The starting design was a 67-residue minibinder, modelled against a TonB-dependent receptor-like beta-barrel domain-containing protein from Cyanophyceae.

Target: MIAKKLNIAAGYAFIDARIDQDRVFPVGNQLNNAPQHTVGLWTSYEIQSSTFKGLGFGLGLFYVGERQGDLANSYSFPSYVRTDASIFYKRDRFRAALGVKNLFDVEYFDSSYGRNRVFYGEPLTLQGTISLEL

Starting binder: EEFVREEPLPDGGRAAFVRSGYRYIFIAFEIDDGRLNIFVNITNDPDLDPDTAFRRMFARYQERRRQ

Backbone model:
């Protein structure tokens, strides 16, 4: 039988950030770039015995709720889910990992400071590491 | 068109950053406290300027080093 190590971490945040006083924008409007709901789920699985000892996999799921794009609350961005995945190997003095951030290359909006200042979220990104104790 | 940047790291390591079209490649290696570390980061981003790309990738490398 293969001994296994499963790790799960989850987080949730609720934030209701609104204009309290302002001469230009309505009181009670949501602040821009301030989603009310965010969820993070991180999980990993590492084989603890046999010839595959030290081999593992990771998965991250990140939900960001709908956001206002400006203080006038005149346009908004939809919620999105970003998925990250990894494979890693740890054995003796050797460690290696290969990861993909934004695995499904979801096109999403990160932030906005006006209709002419809209910023896209980070696209699919490959990341690799190797570490060896000499 | 390619854009290449190389930076020295603390402890005598080296980092290289390459842009080709919309592809950004960051590679760093170092020997730190008897351990060889190699880090690679690759992204394809048509909306990102090279300086911002470099700073983001370098910061990501520094965060990885702390762990």
């Amino acid at each position: 039988m293969i001994a296994k190590k499963l790790n799960i971490a989850a987080g949730y945040a609720f934030i209701d950030a609104r204009i309290d006083q302002d001469r230009v924008f309505p009181v009670g409007n949501q602040l821009n770039n301030a989603p009310q709901h965010t969820v993070g789920l991180w999980t990993s699985y590492e084989i603890q015995s046999s010839t595959f000892k030290g081999l593992g996999f990771g998965l991250g799921l990140f939900y960001v709720g709908e956001r206002q794009g400006d203080l006038a609350n005149s346009y908004s961005f939809p919620s999105y889910v970003r998925t990250d995945a990894s494979i890693f190997y740890k054995r003796d003095r050797f460690r290696a990992a290969l990861g993909v951030k934004n695995l499904f290359d979801v096109e999403y909006f990160d932030s906005s400071y006006g209709r002419n200042r809209v910023f896209y979220g980070e696209p699919l990104t490959l990341q690799g590491t190797i570490s060896l104790e000499l | 068109e390619e854009f290449v940047r190389e930076e020295p790291l603390p402890d005598g390591g080296r980092a290289a950053f390459v842009r080709s079209g919309y592809r950004y490649i960051f590679i760093a290696f170092e020997i730190d406290d008897g351990r060889l570390n190699i880090f690679v980061n690759i992204t394809n981003d048509p909306d990102l300027d090279p300086d911002t790309a470099f700073r983001r990738m370098f910061a990501r490398y520094q965060e990885r080093r702390r762990q």

The binder laid its fourth strand alongside the target's C-terminal strand. Binder residues G34, L36, I38, V40 and I42 made backbone hydrogen bonds with target L134, L132, I130, G128 and L126, respectively, while the binder's helix reached toward target K101 and E122. All structures and binding outcomes here were computed, not measured. Each step was compared with the best design up to then, the parent sequence, and every swap was in the binder.

## Step 1: Positions 40, 41 and 45

The run began with V40->N/N41->M/D45->L. V40 had paired with target G128, N41 had grazed the target strand, and the loop residue D45 had leaned on target P123. The combination was predicted to reduce affinity. No reliable pose emerged, so the cause is uncertain, though asparagine generally suits a strand less well than valine.

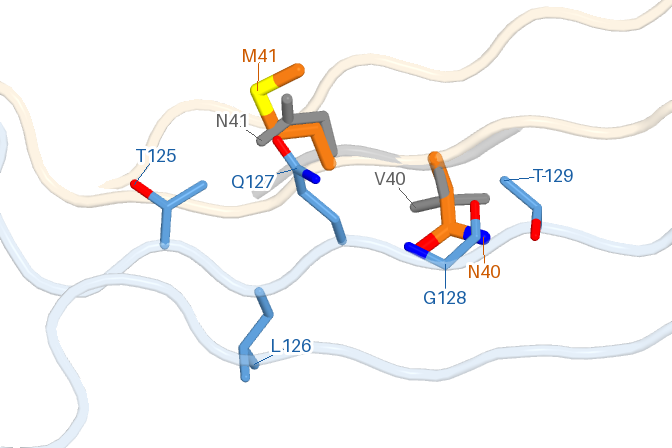
V40->N/N41->M near target residues T125 to T129, with old side chains in gray, new ones in orange and the target in blue. Each close-up shows one of several predicted models, with close polar atoms joined by dashes; the text goes by what most predictions agree on, which may be fewer bonds.

## Step 2: Positions 34 and 36

G34->L/L36->M changed the loop glycine bonded to target L134 and the strand leucine that paired with L132 and touched L134. The computed outcome was negative for binding. The variant could not be placed with confidence. Leucine may have fitted poorly in a turn shaped around glycine.

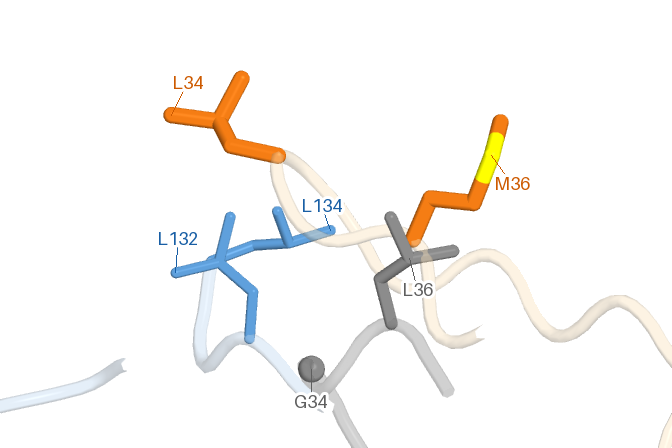
G34->L/L36->M laid onto the earlier design's pose, beside target L132 and L134.

## Step 3: Positions 34, 35 and 60

Next came G34->K/R35->F/R60->K. G34 had bonded to target L134. R35 had made a hydrogen bond to target S131 and a salt bridge to E133, and R60 a salt bridge to E122, though each arginine also lay near a positive target residue. This binder was expected to bind less avidly than the parent sequence. Its pose was unresolved, but phenylalanine could not have supplied the polar contacts of R35.

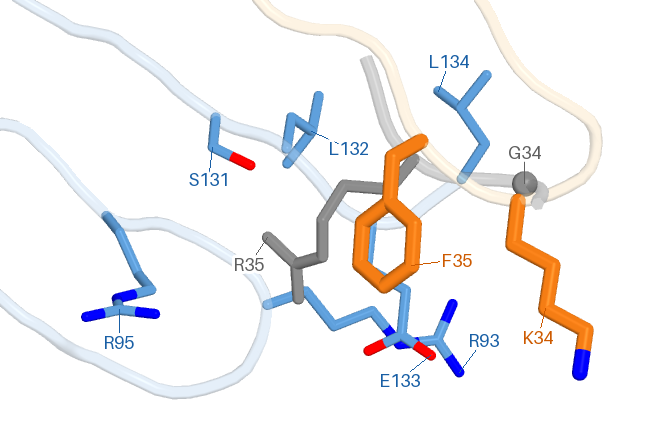
G34->K/R35->F with target R93, R95 and S131 to L134.

## Step 4: Positions 41, 45 and 64

In N41->L/D45->R/R64->F, the old N41 had only skimmed the target, D45 had rested on target P123, and the helix residue R64 had no stable contact. The predicted verdict was improvement, and this became the parent sequence.

L41 now lay against target Q127, F64 reached T129, and R45 kept the P123 contact. R35 moved away from target R95, and L36 lost touch with L134. The new hydrophobic side chains probably helped by covering the nonpolar parts of glutamine and threonine, though no swap was tested alone.

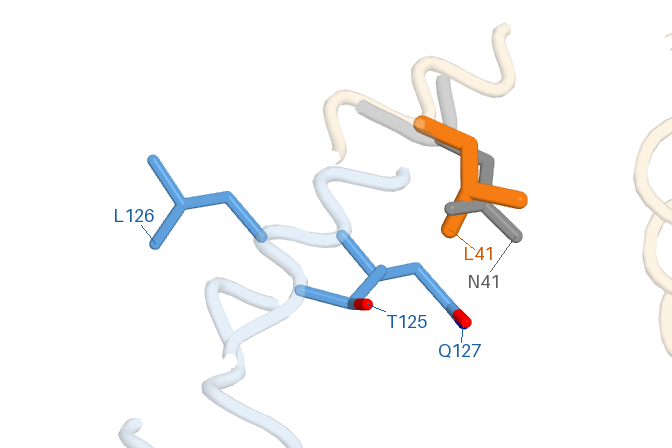
N41->L beside target T125, L126 and Q127.

## Step 5: Positions 34 and 42

G34->A/I42->V altered residues that had bonded through their backbones to target L134 and L126. Predicted affinity stayed about the same, and the parent sequence was retained. Both bonds survived, although R35 slipped off target E133. Modest side-chain changes were presumably tolerated because the backbone made these contacts.

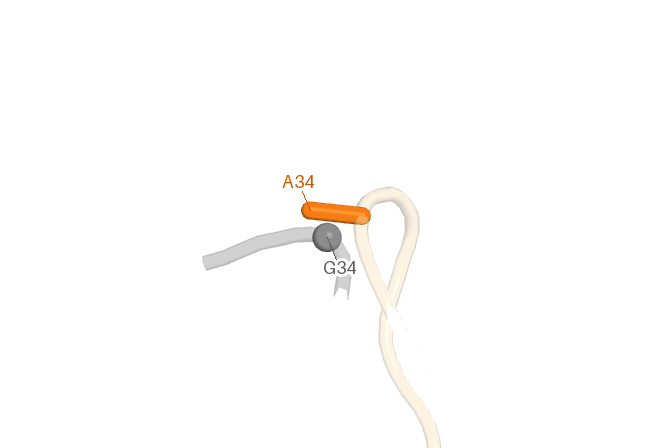
G34->A, with no target residue close enough to be drawn.

## Step 6: Positions 38, 39 and 41

I38->A/F39->P/L41->F fell in the middle of the binder's pairing strand. I38 had paired with and touched target I130, F39 had covered Q127 and T129, and L41 had met Q127. The swaps were predicted to reduce affinity sharply, and no trustworthy pose was found. Proline is the natural suspect, since it lacks a backbone NH and distorts strands.

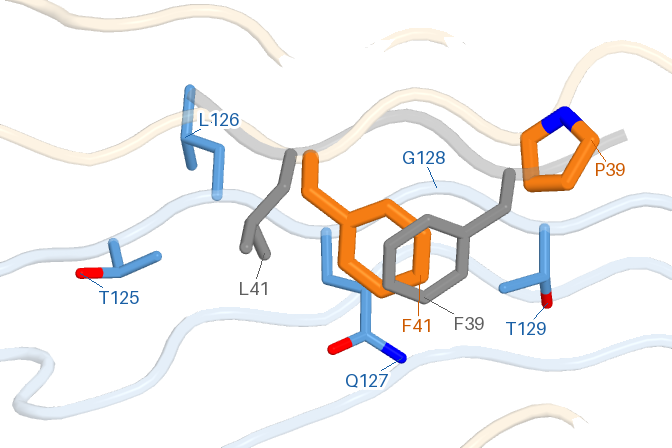
F39->P/L41->F laid onto the earlier design's pose, along target T125 to T129.

## Step 7: Positions 35, 37 and 41

Before R35->M/N37->L/L41->V, R35 had rested against target E133, N37 had hydrogen-bonded to S131, and L41 had touched Q127. The computed result was strongly negative for binding. With no dependable pose, the loss could not be traced, although removing a positive charge beside target E133 may have contributed.

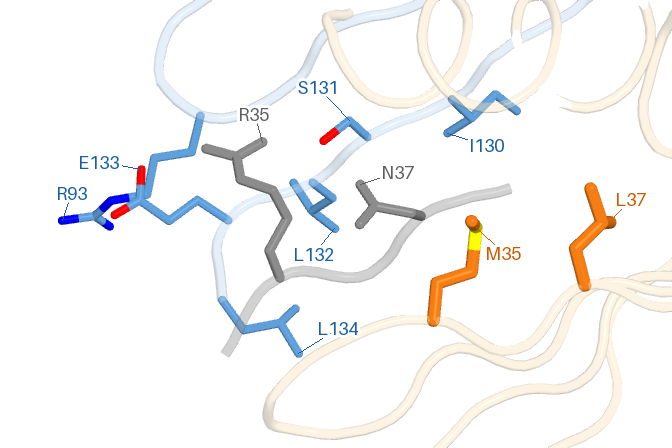
R35->M/N37->L laid onto the earlier design's pose, near target R93 and I130 to L134.

## Step 8: Positions 41 and 43

L41->K/T43->V replaced the leucine on target Q127 and a threonine that had hydrogen-bonded to target T125 and the backbone of L124. The variant was expected to bind far less avidly than the parent sequence.

K41 touched target T125 and Q127 but brought its charge close to K101. V43 met target P123 and T125 without hydrogen bonding, and R60 lost its salt bridge to E122. Repulsion and the missing hydroxyl could both have hurt.

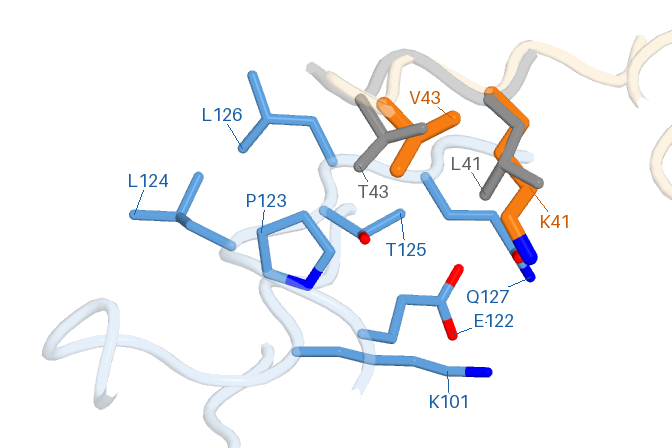
L41->K/T43->V with target K101 and E122 to Q127.

## Step 9: Positions 34, 37 and 60

G34->D/N37->L/R60->E involved the glycine bonded to target L134, the asparagine bonded to S131, and the arginine between K101 and E122. The prediction was an improvement in binding, and all three swaps were carried forward.

D34 kept the backbone bond, while L37 only brushed the target. E60 formed a salt bridge with target K101, at the price of sitting near E122. Pairing with the lysine may have been the better arrangement, but the charge reversal was not isolated. L37 was evidently acceptable here, which shifts suspicion in step 7 toward the other swaps.

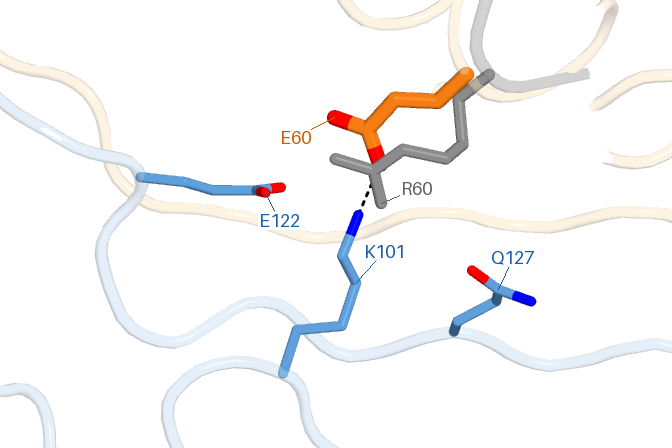
R60->E with target K101, E122 and Q127.

## Step 10: Positions 43, 44 and 64

In T43->V/N44->L/F64->Y, T43 had bonded to target L124 and T125, N44 had made only glancing contact, and F64 had covered T129. Predicted affinity went down steeply.

L44 reached target L124 and L126, Y64 stayed on T129, and R56 gained a hydrogen bond to the backbone of target Y120. However, R45 left target P123, and V43 again made no hydrogen bonds. Valine has nearly the shape of threonine, so the absent hydroxyl is a plausible link with step 8.

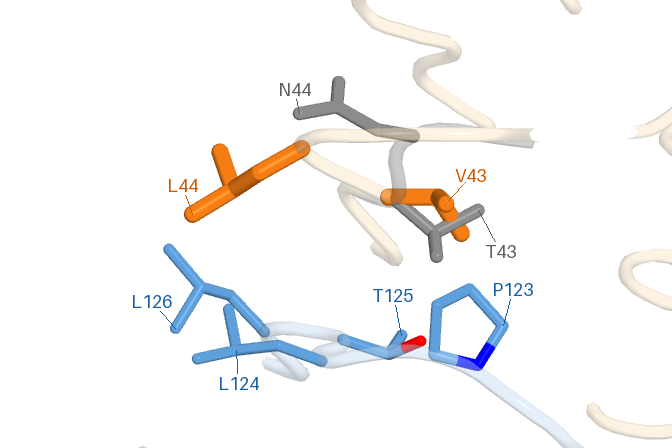
T43->V/N44->L beside target P123 to L126.

## Step 11: Positions 41 and 43

L41->W/T43->Y put aromatic rings where leucine had touched target Q127 and threonine had bonded to L124 and T125. The pair was predicted to lower affinity greatly. The complex could not be modelled convincingly. The rings may have been too bulky, and tyrosine's hydroxyl lies much farther from the backbone than threonine's.

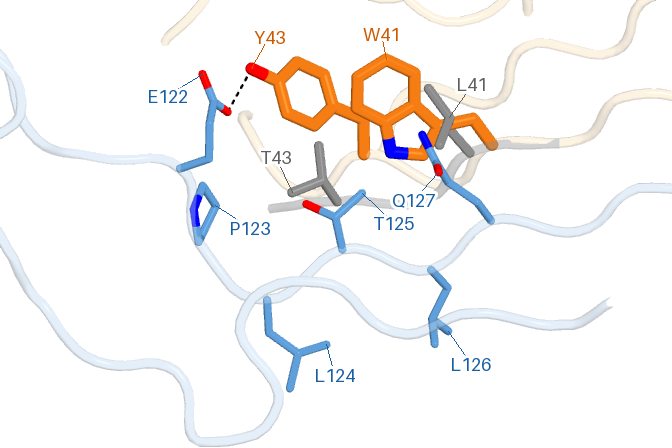
L41->W/T43->Y along target E122 to Q127.

## Step 12: Positions 36, 39 and 44

Before L36->M/F39->M/N44->E, L36 had paired with target L132, F39 had covered Q127 and T129, and N44 had hardly reached the target. The computed outcome was roughly flat for binding, so the swaps were not kept.

Both methionines preserved the old contacts, E44 stayed peripheral, and L37 and I38 settled against target S131 and I130. Position 39 apparently did not need a ring. The tolerance of M36 also hints that L34 was the trouble in step 2.

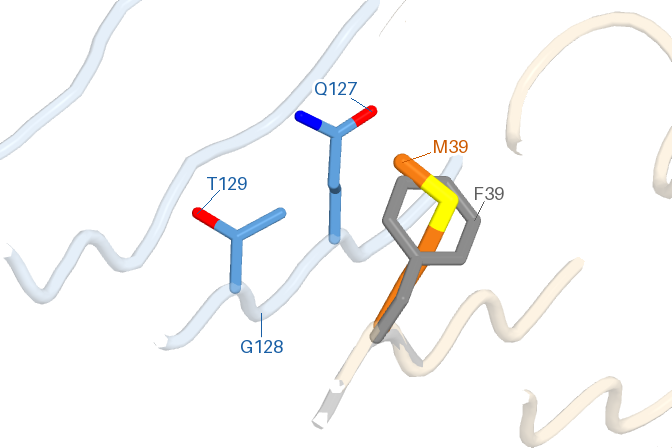
F39->M with target Q127, G128 and T129.

## Step 13: Positions 39, 44 and 60

F39->Y/N44->R/E60->L changed the ring over target Q127 and T129, the peripheral asparagine, and the glutamate paired with target K101. This binder was expected to bind less avidly than the parent sequence.

Y39 held the same contacts and R44 remained marginal, but L60 scarcely reached the lysine. Losing that salt bridge may have outweighed the new ones that R45 and R56 made with target E122.

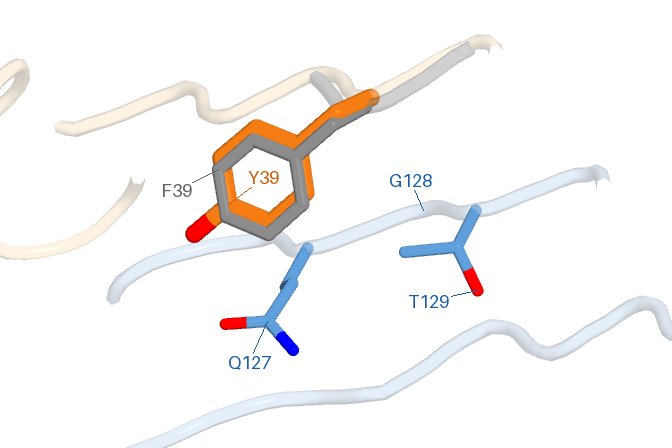
F39->Y with target Q127, G128 and T129.

## Step 14: Positions 35 and 37

With R35->Y/L37->I, the outgoing arginine had lain against target E133 and the leucine had skimmed I130 and S131. The predicted verdict was severe impairment. No credible pose was available to explain it, though the loss of R35 was shared with steps 3 and 7.

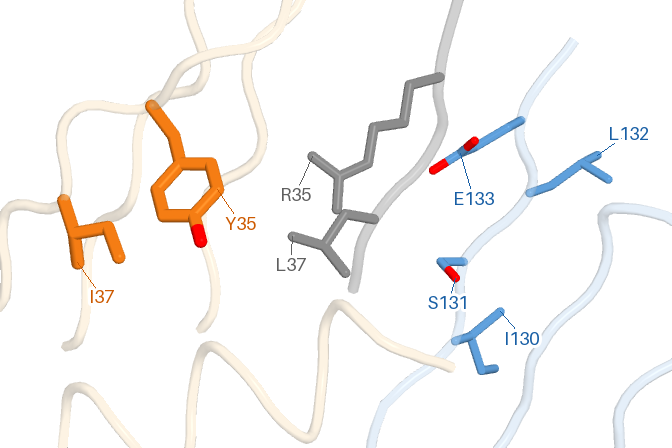
R35->Y/L37->I laid onto the earlier design's pose, near target I130 to E133.

## Step 15: Positions 34, 43 and 47

D34->G/T43->S/D47->T replaced the aspartate bonded to target L134, the threonine bonded to L124 and T125, and a loop aspartate resting on Y120. Predicted affinity dropped a long way.

S43 kept the hydrogen bond to target T125 but not the one to L124, and G34 lost its bond to L134. T47 stayed on target Y120, and R56 gained bonds to Y120 and E122. Both ends of the paired strand may have loosened, with threonine's methyl group perhaps needed to orient the hydroxyl.

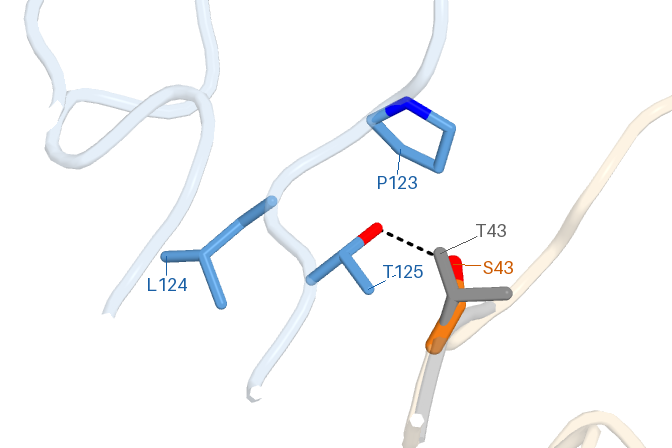
T43->S beside target P123, L124 and T125.

## Step 16: Positions 11 and 17

D11->R/F17->L changed a loop residue and a residue in the binder's second strand, neither in steady contact with the target. The swaps were predicted to enhance affinity, and the variant became the parent sequence.

The new residues also stayed off the interface. L37 and I38 gained contact with target S131 and I130, but they had done so in step 12 without benefit, so the contacts do not explain this result.

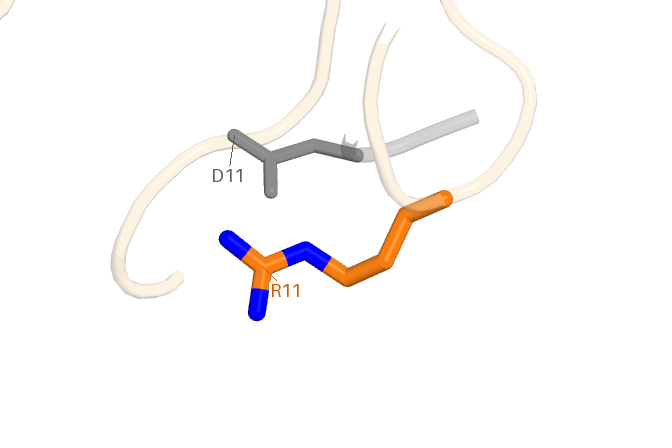
D11->R, with no target residue near enough to be drawn.

## Step 17: Positions 35 and 45

R35->N/R45->M removed the arginines lying against target E133 and P123. The computed outcome was negative for binding, and the parent sequence stood.

M45 kept the proline contact, but N35 only grazed the target. L41 gained contact with target T125, while I38 and D47 lost their side-chain contacts with I130 and Y120. Asparagine probably lacked the reach and charge that suited E133.

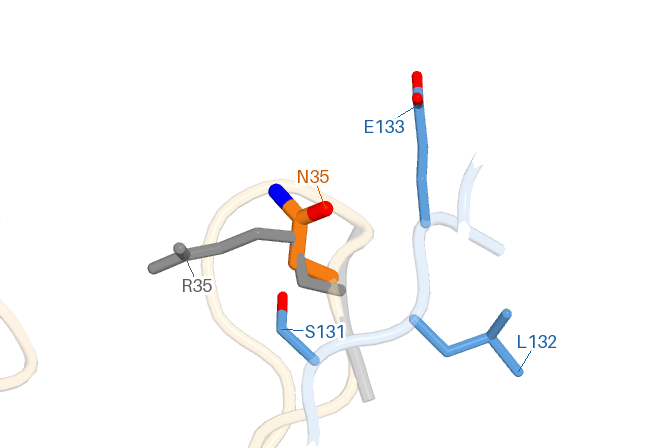
R35->N near target S131, L132 and E133.

## What this target wants

The best design came from step 16 and carried D11->R/F17->L/G34->D/N37->L/N41->L/D45->R/R60->E/R64->F. It was predicted to bind far better than the starting design, with a confidently modelled interface.

Final binder: EEFVREEPLPRGGRAALVRSGYRYIFIAFEIDDDRLLIFVLITNRPDLDPDTAFRRMFAEYQEFRRQ

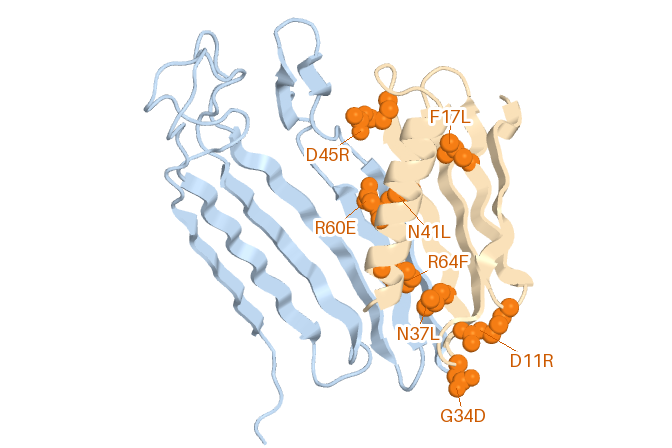
The final complex, with the target in pale blue, the binder in pale orange and side chains that differ from the start as orange spheres.

The predictions favor an unbroken binder strand paired with the target from L126 to L134, through the backbones of positions 34, 36, 38, 40 and 42. Over target Q127 and T129 they favor hydrophobic side chains: phenylalanine or methionine at 39, leucine at 41 and phenylalanine at 64.

Around that patch, they favor threonine at 43 for target L124 and T125, arginine at 35 beside E133, and glutamate at 60 facing K101. Every variant that replaced T43 or R35 was predicted to bind less well, although each carried other swaps too. With the same caveat, the predictions argue against proline within the strand, lysine at 41 near target K101, large rings at 41 or 43, and leucine or lysine at 34.